Fitting a nanobody to the charged face of a DUF4279 protein

A surface rich in charged side chains poses a chemical problem: any group that a binder covers loses some of its water and needs a partner in return. The site on the DUF4279 domain-containing protein from Colidextribacter sp. OB.20 was such a surface. Its strands carried both acidic and basic residues, interspersed with nonpolar ones and bordered by loops.

The target sequence was: MMMQTRNSCYTYFKITGDFDPDEVTHLLSLQPTRTWKIGDFRKNGTKYDFAVWEIGRCKEYDVFVENQMRKTIAPLLDKINLLNLIHRNNNVAFVLEIVPTIYVGDQEPCLAPPLDVIDFCHATRTEIDIDMYVYGIDE

The starting nanobody, a single antibody domain of 117 residues, was: QVQLQESGGGLVEAGGSLRLSCLGSGLLYSFYTVGWFRQAPGKEREFVASIHWNGRVTNYADSVKGRFTISRDNAKNTVYLQMSSLKPEDTAVYYCAGRRNDREYVWGQGTQVTVSS

Here is the predicted structure of the unmutated complex.
């Protein structure tokens, strides 16, 4: 039974740096959630100086984030050799982004990465980042 | 609240070298992309260089590739821009800026670089 909360989290896997996202889509045979190329315009009219390929970003109101991490990496689990080829041949970082939104007073989330997620990140040299938003504290 | 402070600007002759420093009041290495931008009088602020916190992933504007090098010293909480083969066209106020993912940029106050011919 899930606890009801204002807290939410989304996770996504990202490739960022100097590369062609269309090549990543082709090699992996996976549709990304979001991409941009070097030279694409930001909302503010400036240009991106790096490229991005992302998959995931499904927001959930569950305090147990491990299932969301698994969902994000699931389409990548049979692609590890291709991911390592992309990492080796391009000037890029791989990042698993974990983005909780936390309201003070609500039940704290469990942000523990399970061993299978850790193994994937190790095998692909993927960094883990927690980009936390916290609301309901003074100032 | 993270604050960024640039230093190392000044007057230099064309062909010379200069190293800019960007010191953060908070941790710069928590997945910040830290970069340098510049603004010449009457022009838009333009990207110069950026570095990912892991120090491996860097990017440069075409106009500075091969002449400028961005680097990071996490122990000193500092990002550097080593500028070589400076040209009068490199004259500008140089700004350090940091960003994490979809958040807004945090900007420094700027440091003047003037390259005389």

Residues are numbered sequentially along each chain, without an antibody numbering scheme. All structures and binding outcomes here were computed, and none was measured. The nanobody began by engaging the target mainly through its second and third binding loops, CDR2 and CDR3. Each step made a substitution in the best design so far, called the reference, and compared the variant with it.

The first step was T58S in CDR2, where the backbone of T58 hydrogen-bonded to the target's N91. The substitution pushed predicted binding sharply downward, and the variant could not be placed on the target with confidence. Serine has the same backbone groups, so threonine's branched side chain may have helped hold the chain in shape.

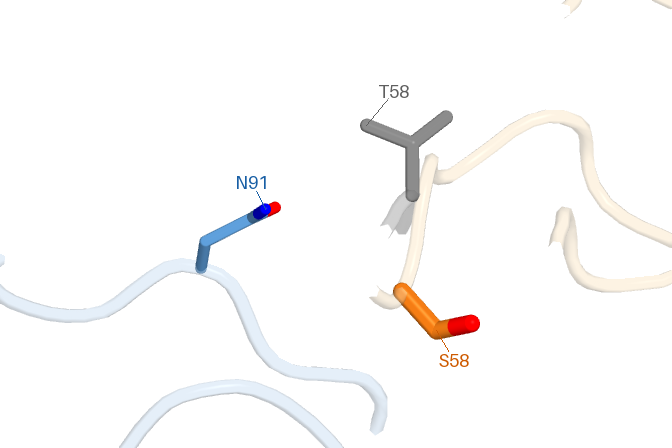
T58S is shown near the target's N91 with the variant laid onto the earlier pose, the old side chain in gray, the new one in orange and target residues in blue. Only one of the repeated predictions is pictured each time, with dashes for its possible hydrogen bonds; a bond that most other predictions lack is treated as absent in the text.

Next came N59L, at a CDR2 residue that only grazed the target's D49 and F50. With leucine swapped in, the nanobody ended up a far stronger binder in the prediction. L59 lay against the target's G17, D18 and F50, probably offering the phenylalanine ring a better partner than a polar amide had. This variant became the reference.

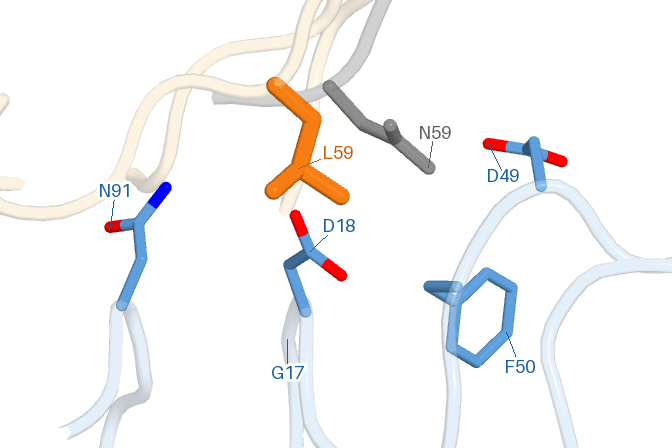
N59L is shown with target residues G17, D18, D49, F50 and N91.

V57S altered a CDR2 valine that rested on the target's N91, V92 and A93. Under this substitution, computed binding was much worse, and no reliable pose emerged. A small hydroxyl-bearing side chain was presumably a poor replacement for valine's close fit against a largely nonpolar patch.

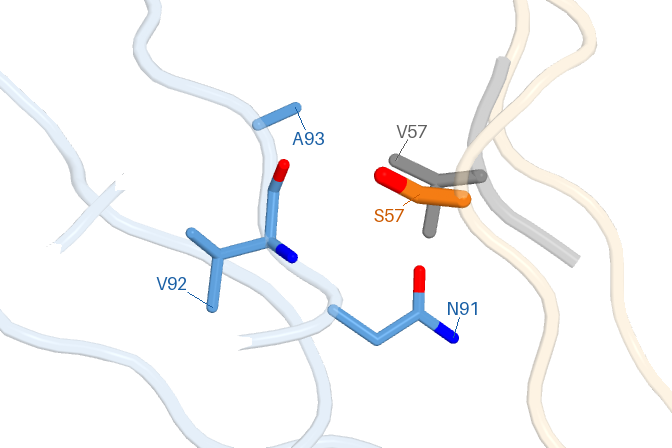
V57S is shown with target residues N91, V92 and A93.

In CDR3, R103H replaced an arginine that formed a salt bridge with the target's D131, hydrogen-bonded to the backbone of M132 and leaned on Y133. It seemed that histidine left predicted affinity far lower. H103 packed against Y133 and hydrogen-bonded to it, but the links to D131 and M132 were gone. Shorter and mostly neutral, histidine probably lacked the reach and charge they required.

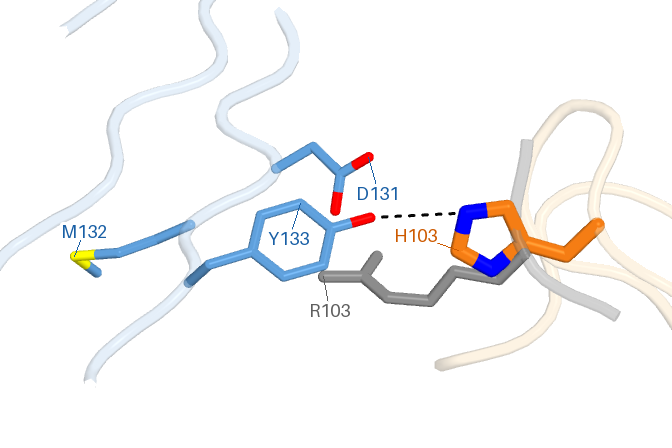
R103H is shown with target residues D131, M132 and Y133.

R103E reversed the charge of that same arginine beside the target's D131. The reference was predicted to be the better binder by a wide margin. The pose shifted, and E103 merely brushed the target's R42 and Y133. The binder's E104 gained a hydrogen bond to the target's N44, but its R100 lost hold of D129, I130 and D131, and its D102 approached the like-charged E54. Repulsion from the acidic strand likely displaced the loop.

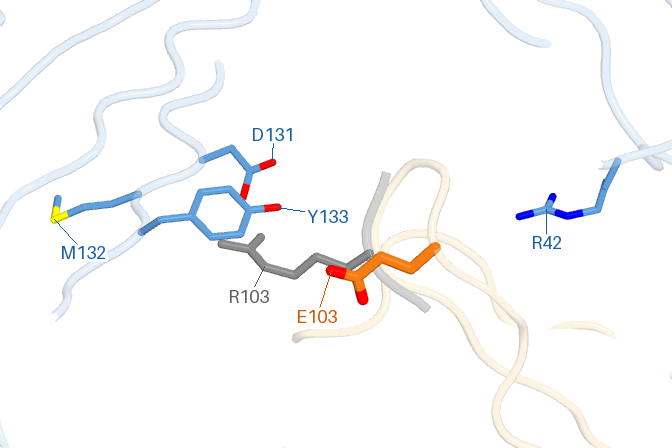
R103E is shown with target residues R42, D131, M132 and Y133.

T58N returned to the threonine whose backbone bonded to the target's N91. The variant was expected to bind much less tightly than the reference. The backbone bond survived, but the pose moved: the binder's V57 left N91 and V92, and L59 left F50, while D102 settled against the target's W36, R42 and F50. Like serine, asparagine lacks threonine's branch next to the backbone, which may have been what kept the neighbors aligned.

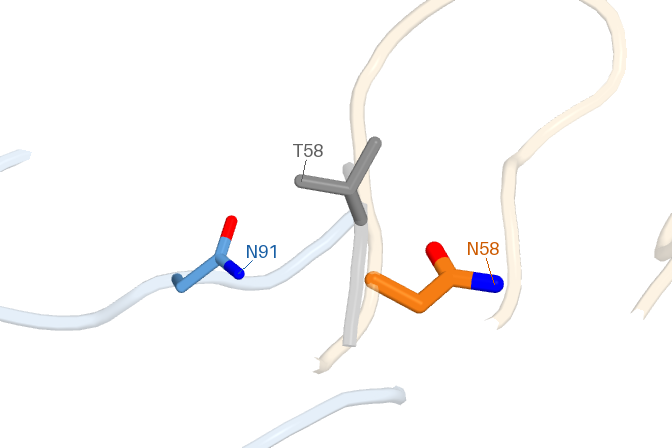
T58N is shown with the target's N91.

R103G removed the side chain that reached the target's D131, M132 and Y133. This drove predicted binding steeply downward. G103 made only a backbone hydrogen bond to the target's R42, and the binder's R100 again lost its bonds to D129 and I130. New contacts from the binder's Y32 and N101 did not compensate. Since glycine brings no negative charge, the loss of arginine itself was probably the common difficulty at this position.

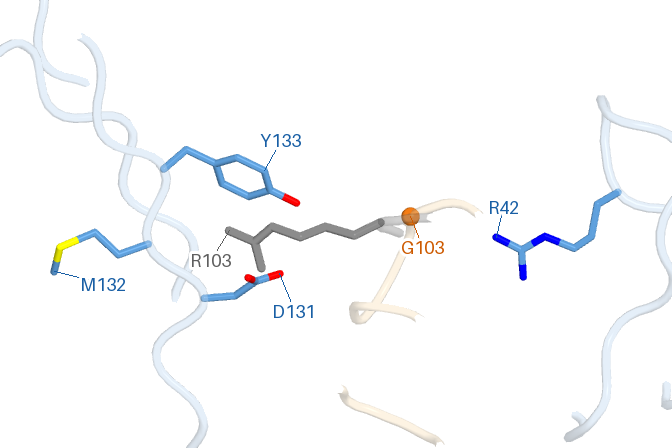
R103G is shown with target residues R42, D131, M132 and Y133.

D102N neutralized a CDR3 aspartate that formed salt bridges with the target's R34 and R57. With the amide in place, the nanobody was modelled as a weaker binder. N102 hydrogen-bonded to the target's K14 and E54 and packed against W36, while the binder's R103 lost its bond to M132. Neutral hydrogen bonds apparently repaid only part of what the charge pairs had supplied.

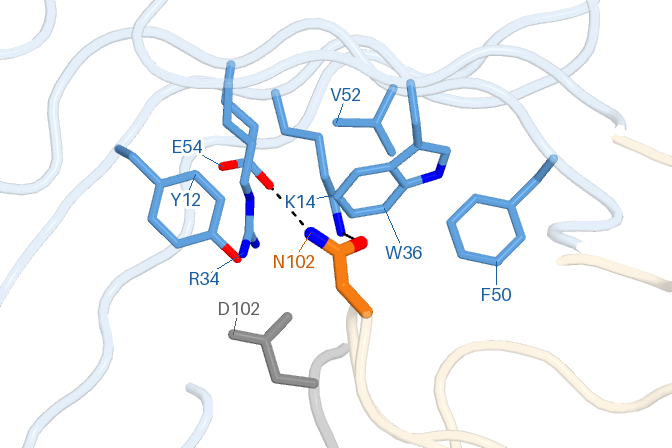
D102N is shown with target residues including K14, R34, W36 and E54.

R100E changed a CDR3 arginine that, in the reference, paired with the target's D129 and D131 and hydrogen-bonded to the backbone of I130. Under this substitution, predicted binding was far worse, and the complex had no dependable pose. A carboxylate facing these aspartates would be expected to repel them, and it could not donate a hydrogen bond to the backbone.

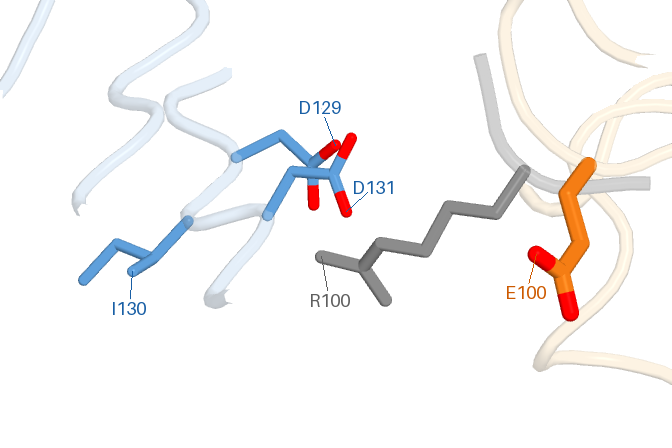
R100E is shown with target residues D129, I130 and D131.

R100A cut the same arginine, the partner of the target's D129 and D131, back to a methyl group. This appeared to leave computed affinity much lower. A100 had no lasting contact with the target, and the binder's N101 exchanged its hydrogen bond to E97 for one to Y12. Alanine introduced no repulsion, which suggested that arginine's attraction to the strand was valuable in itself.

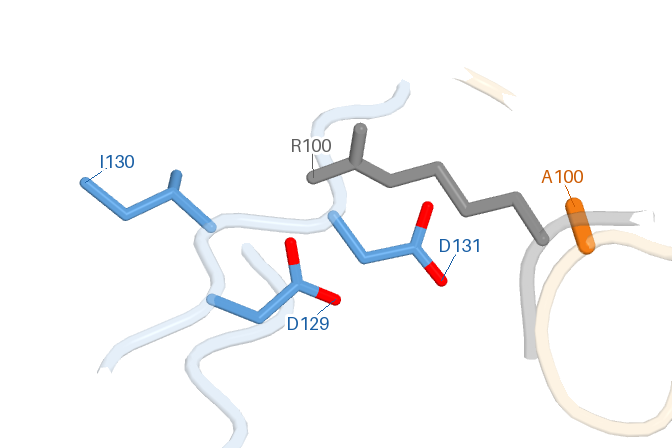
R100A is shown with target residues D129, I130 and D131.

V57Y put an aromatic ring in place of the valine seated on the target's N91, V92 and A93. The reference remained by far the better binder in the prediction. Y57 touched the target's D18, F50 and N91 but no longer V92 or A93. Taken with serine, this pointed to a spot that needed nonpolar bulk of limited size.

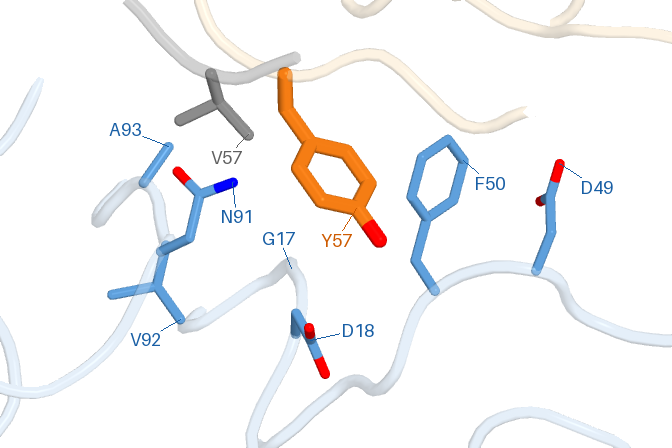
V57Y is shown with target residues including D18, F50, N91, V92 and A93.

In CDR1, F31Y added a hydroxyl to a phenylalanine that had no persistent contact with the target. The variant was expected to bind more tightly than the reference. Y31 made no persistent contact either, although the binder's W53 now packed against the target's D129. An indirect effect on the loops was possible, but the contacts did not establish a cause. This design, carrying N59L and F31Y, became the reference.

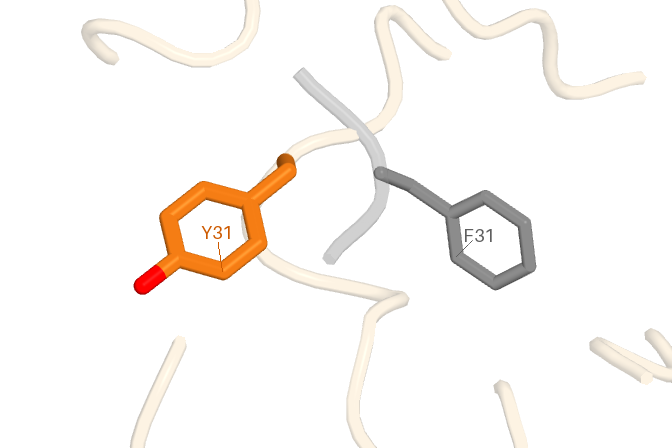
F31Y is shown with no target residue near enough to be drawn.

L59Y enlarged the leucine, which by then lay against the target's D18, I38, D49 and F50. Tyrosine moved predicted binding downward. It kept I38 and D49 but gave up D18 and F50, and the binder's F47, S50 and H52 lost packing against D49, F50 and A93, respectively. Y31 gained contacts with the target's V95 and E127. The rigid ring probably fitted this corner less well than leucine and unsettled its neighbors.

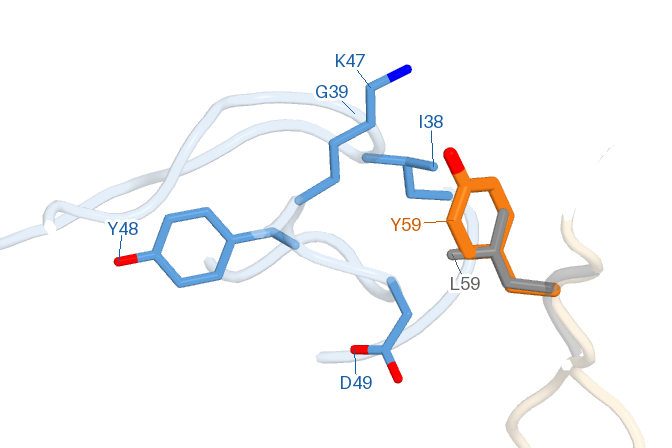
L59Y is shown with target residues including I38, K47, Y48 and D49, with the old binder laid onto the new pose.

D102S shortened and neutralized the aspartate paired with the target's R34 and R57. With serine, the nanobody came out a weaker binder in the calculation. S102 packed against the target's W36 and F50 and made a backbone hydrogen bond to R42. Contacts elsewhere were reshuffled, with the binder's S50 losing D49 and R103 gaining a hydrogen bond to Y133. As with asparagine, the missing negative charge was the likely cost.

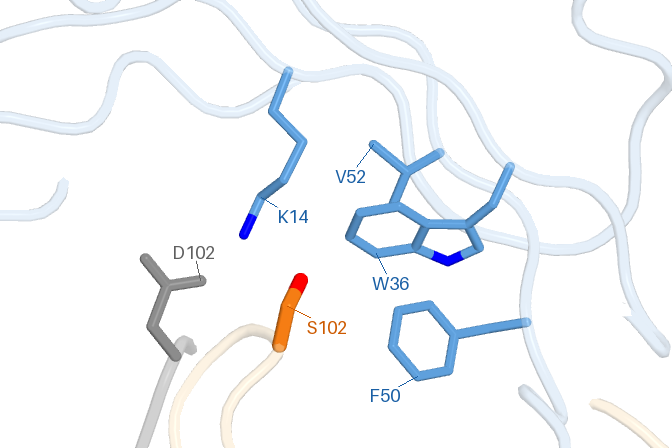
D102S is shown with target residues K14, W36, F50 and V52, with the old binder laid onto the new pose.

V57I added one carbon to the valine, which in this reference touched the target's F50, N91, V92 and A93. Under isoleucine, modelled binding was worse. I57 kept all those partners and Y31 reached the target's D129, but the binder's W53 lost D129, and the hydrogen bonds from N54 to E127 and from T58 to N91 disappeared. Even this modest extra bulk may have nudged CDR2 out of position.

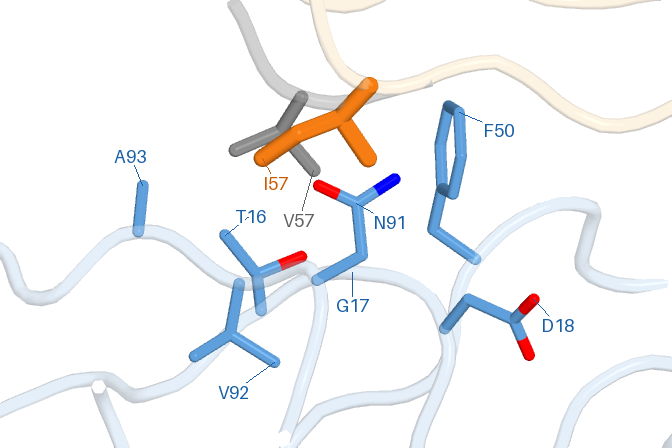
V57I is shown with target residues including F50, N91, V92 and A93.

W53R replaced a CDR2 tryptophan that lay across the target's V95, E127 and D129. It seemed to leave predicted affinity about where it was. R53 formed a salt bridge with E127 and still packed against D129, but lost V95. The new charge pair plausibly balanced the lost ring contact. With no clear gain, the reference kept its tryptophan.

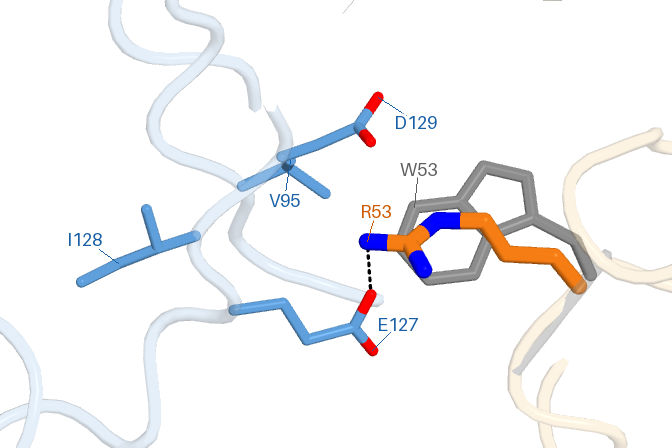
W53R is shown with target residues V95, E127, I128 and D129.

H52S removed a CDR2 ring that packed against the target's F50 and A93. The reference was computed to be much the better binder, and the variant found no convincing position on the target. Serine was probably too small to fill the space between those residues, leaving the middle of the CDR2 contact unsupported.

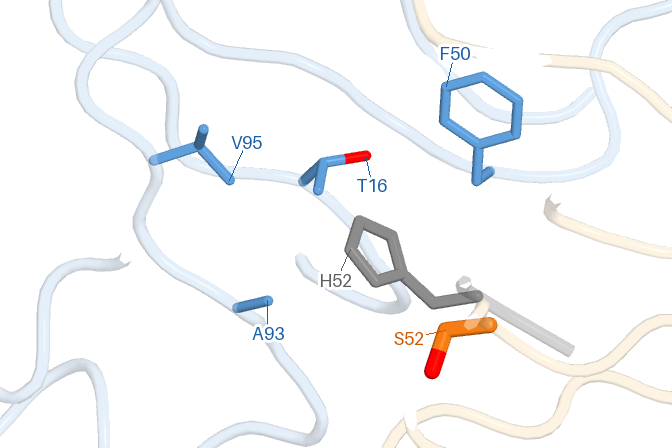
H52S is shown with target residues T16, F50, A93 and V95.

I51Q changed a CDR2 isoleucine that had only marginal contact with the target's F50. The variant was predicted to bind less tightly than the reference. Q51 was just as marginal, and the binder's L59 lost its packing against the target's D49. The direct contacts explained little, though isoleucine may have supported the loop from within the nanobody.

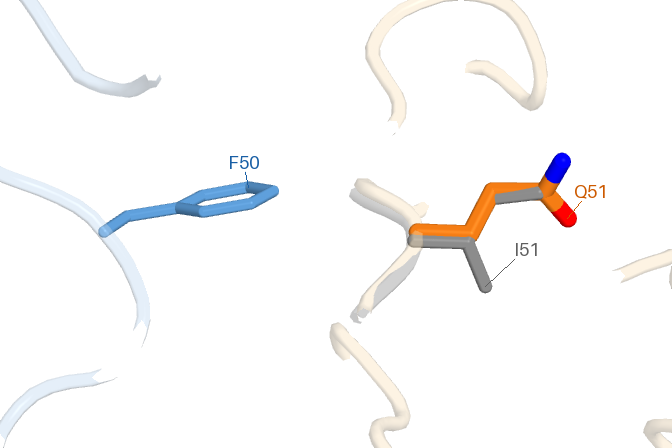
I51Q is shown with the target's F50.

The best design overall was therefore the one carrying F31Y and N59L. It had a confidently modelled interface and was predicted to bind far better than the starting nanobody.

Its sequence was: QVQLQESGGGLVEAGGSLRLSCLGSGLLYSYYTVGWFRQAPGKEREFVASIHWNGRVTLYADSVKGRFTISRDNAKNTVYLQMSSLKPEDTAVYYCAGRRNDREYVWGQGTQVTVSS

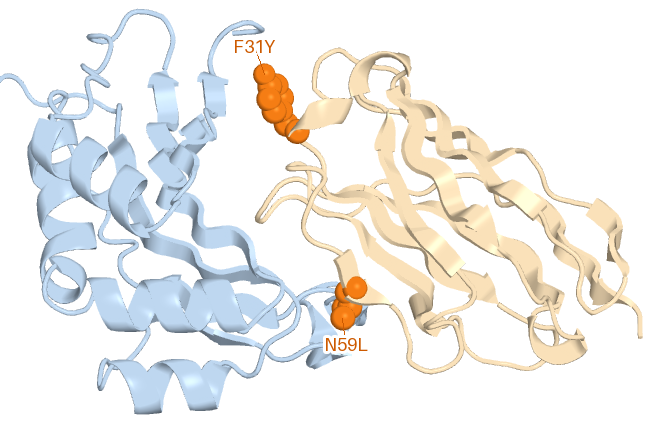
The whole final complex is shown with the target in pale blue, the binder in pale orange and the side chains that differ from the start as orange spheres.

The predictions favored a binder that matched the target's charges with CDR3. Arginines at binder positions 100 and 103 served the strand from D129 to Y133, and aspartate at 102 paired with the target's R34 and R57. Between them, N101, which was never varied, hydrogen-bonded to the target's K14, E97 and D131.

In CDR2, the predictions favored close fit around the target's F50 and its N91 to A93 stretch: histidine at 52, valine at 57 and leucine at 59, with isoleucine at 51 and threonine at 58 probably supporting the loop. Position 53 accepted either tryptophan or arginine beside the target's E127, and tyrosine was preferred at 31 in CDR1 for reasons that remained unclear. The changes to avoid, by these predictions, were removing or reversing the charges at 100, 102 and 103, shrinking 52, making 57 either smaller or larger, placing a bulky ring at 59, and giving up the branched side chains at 51 and 58.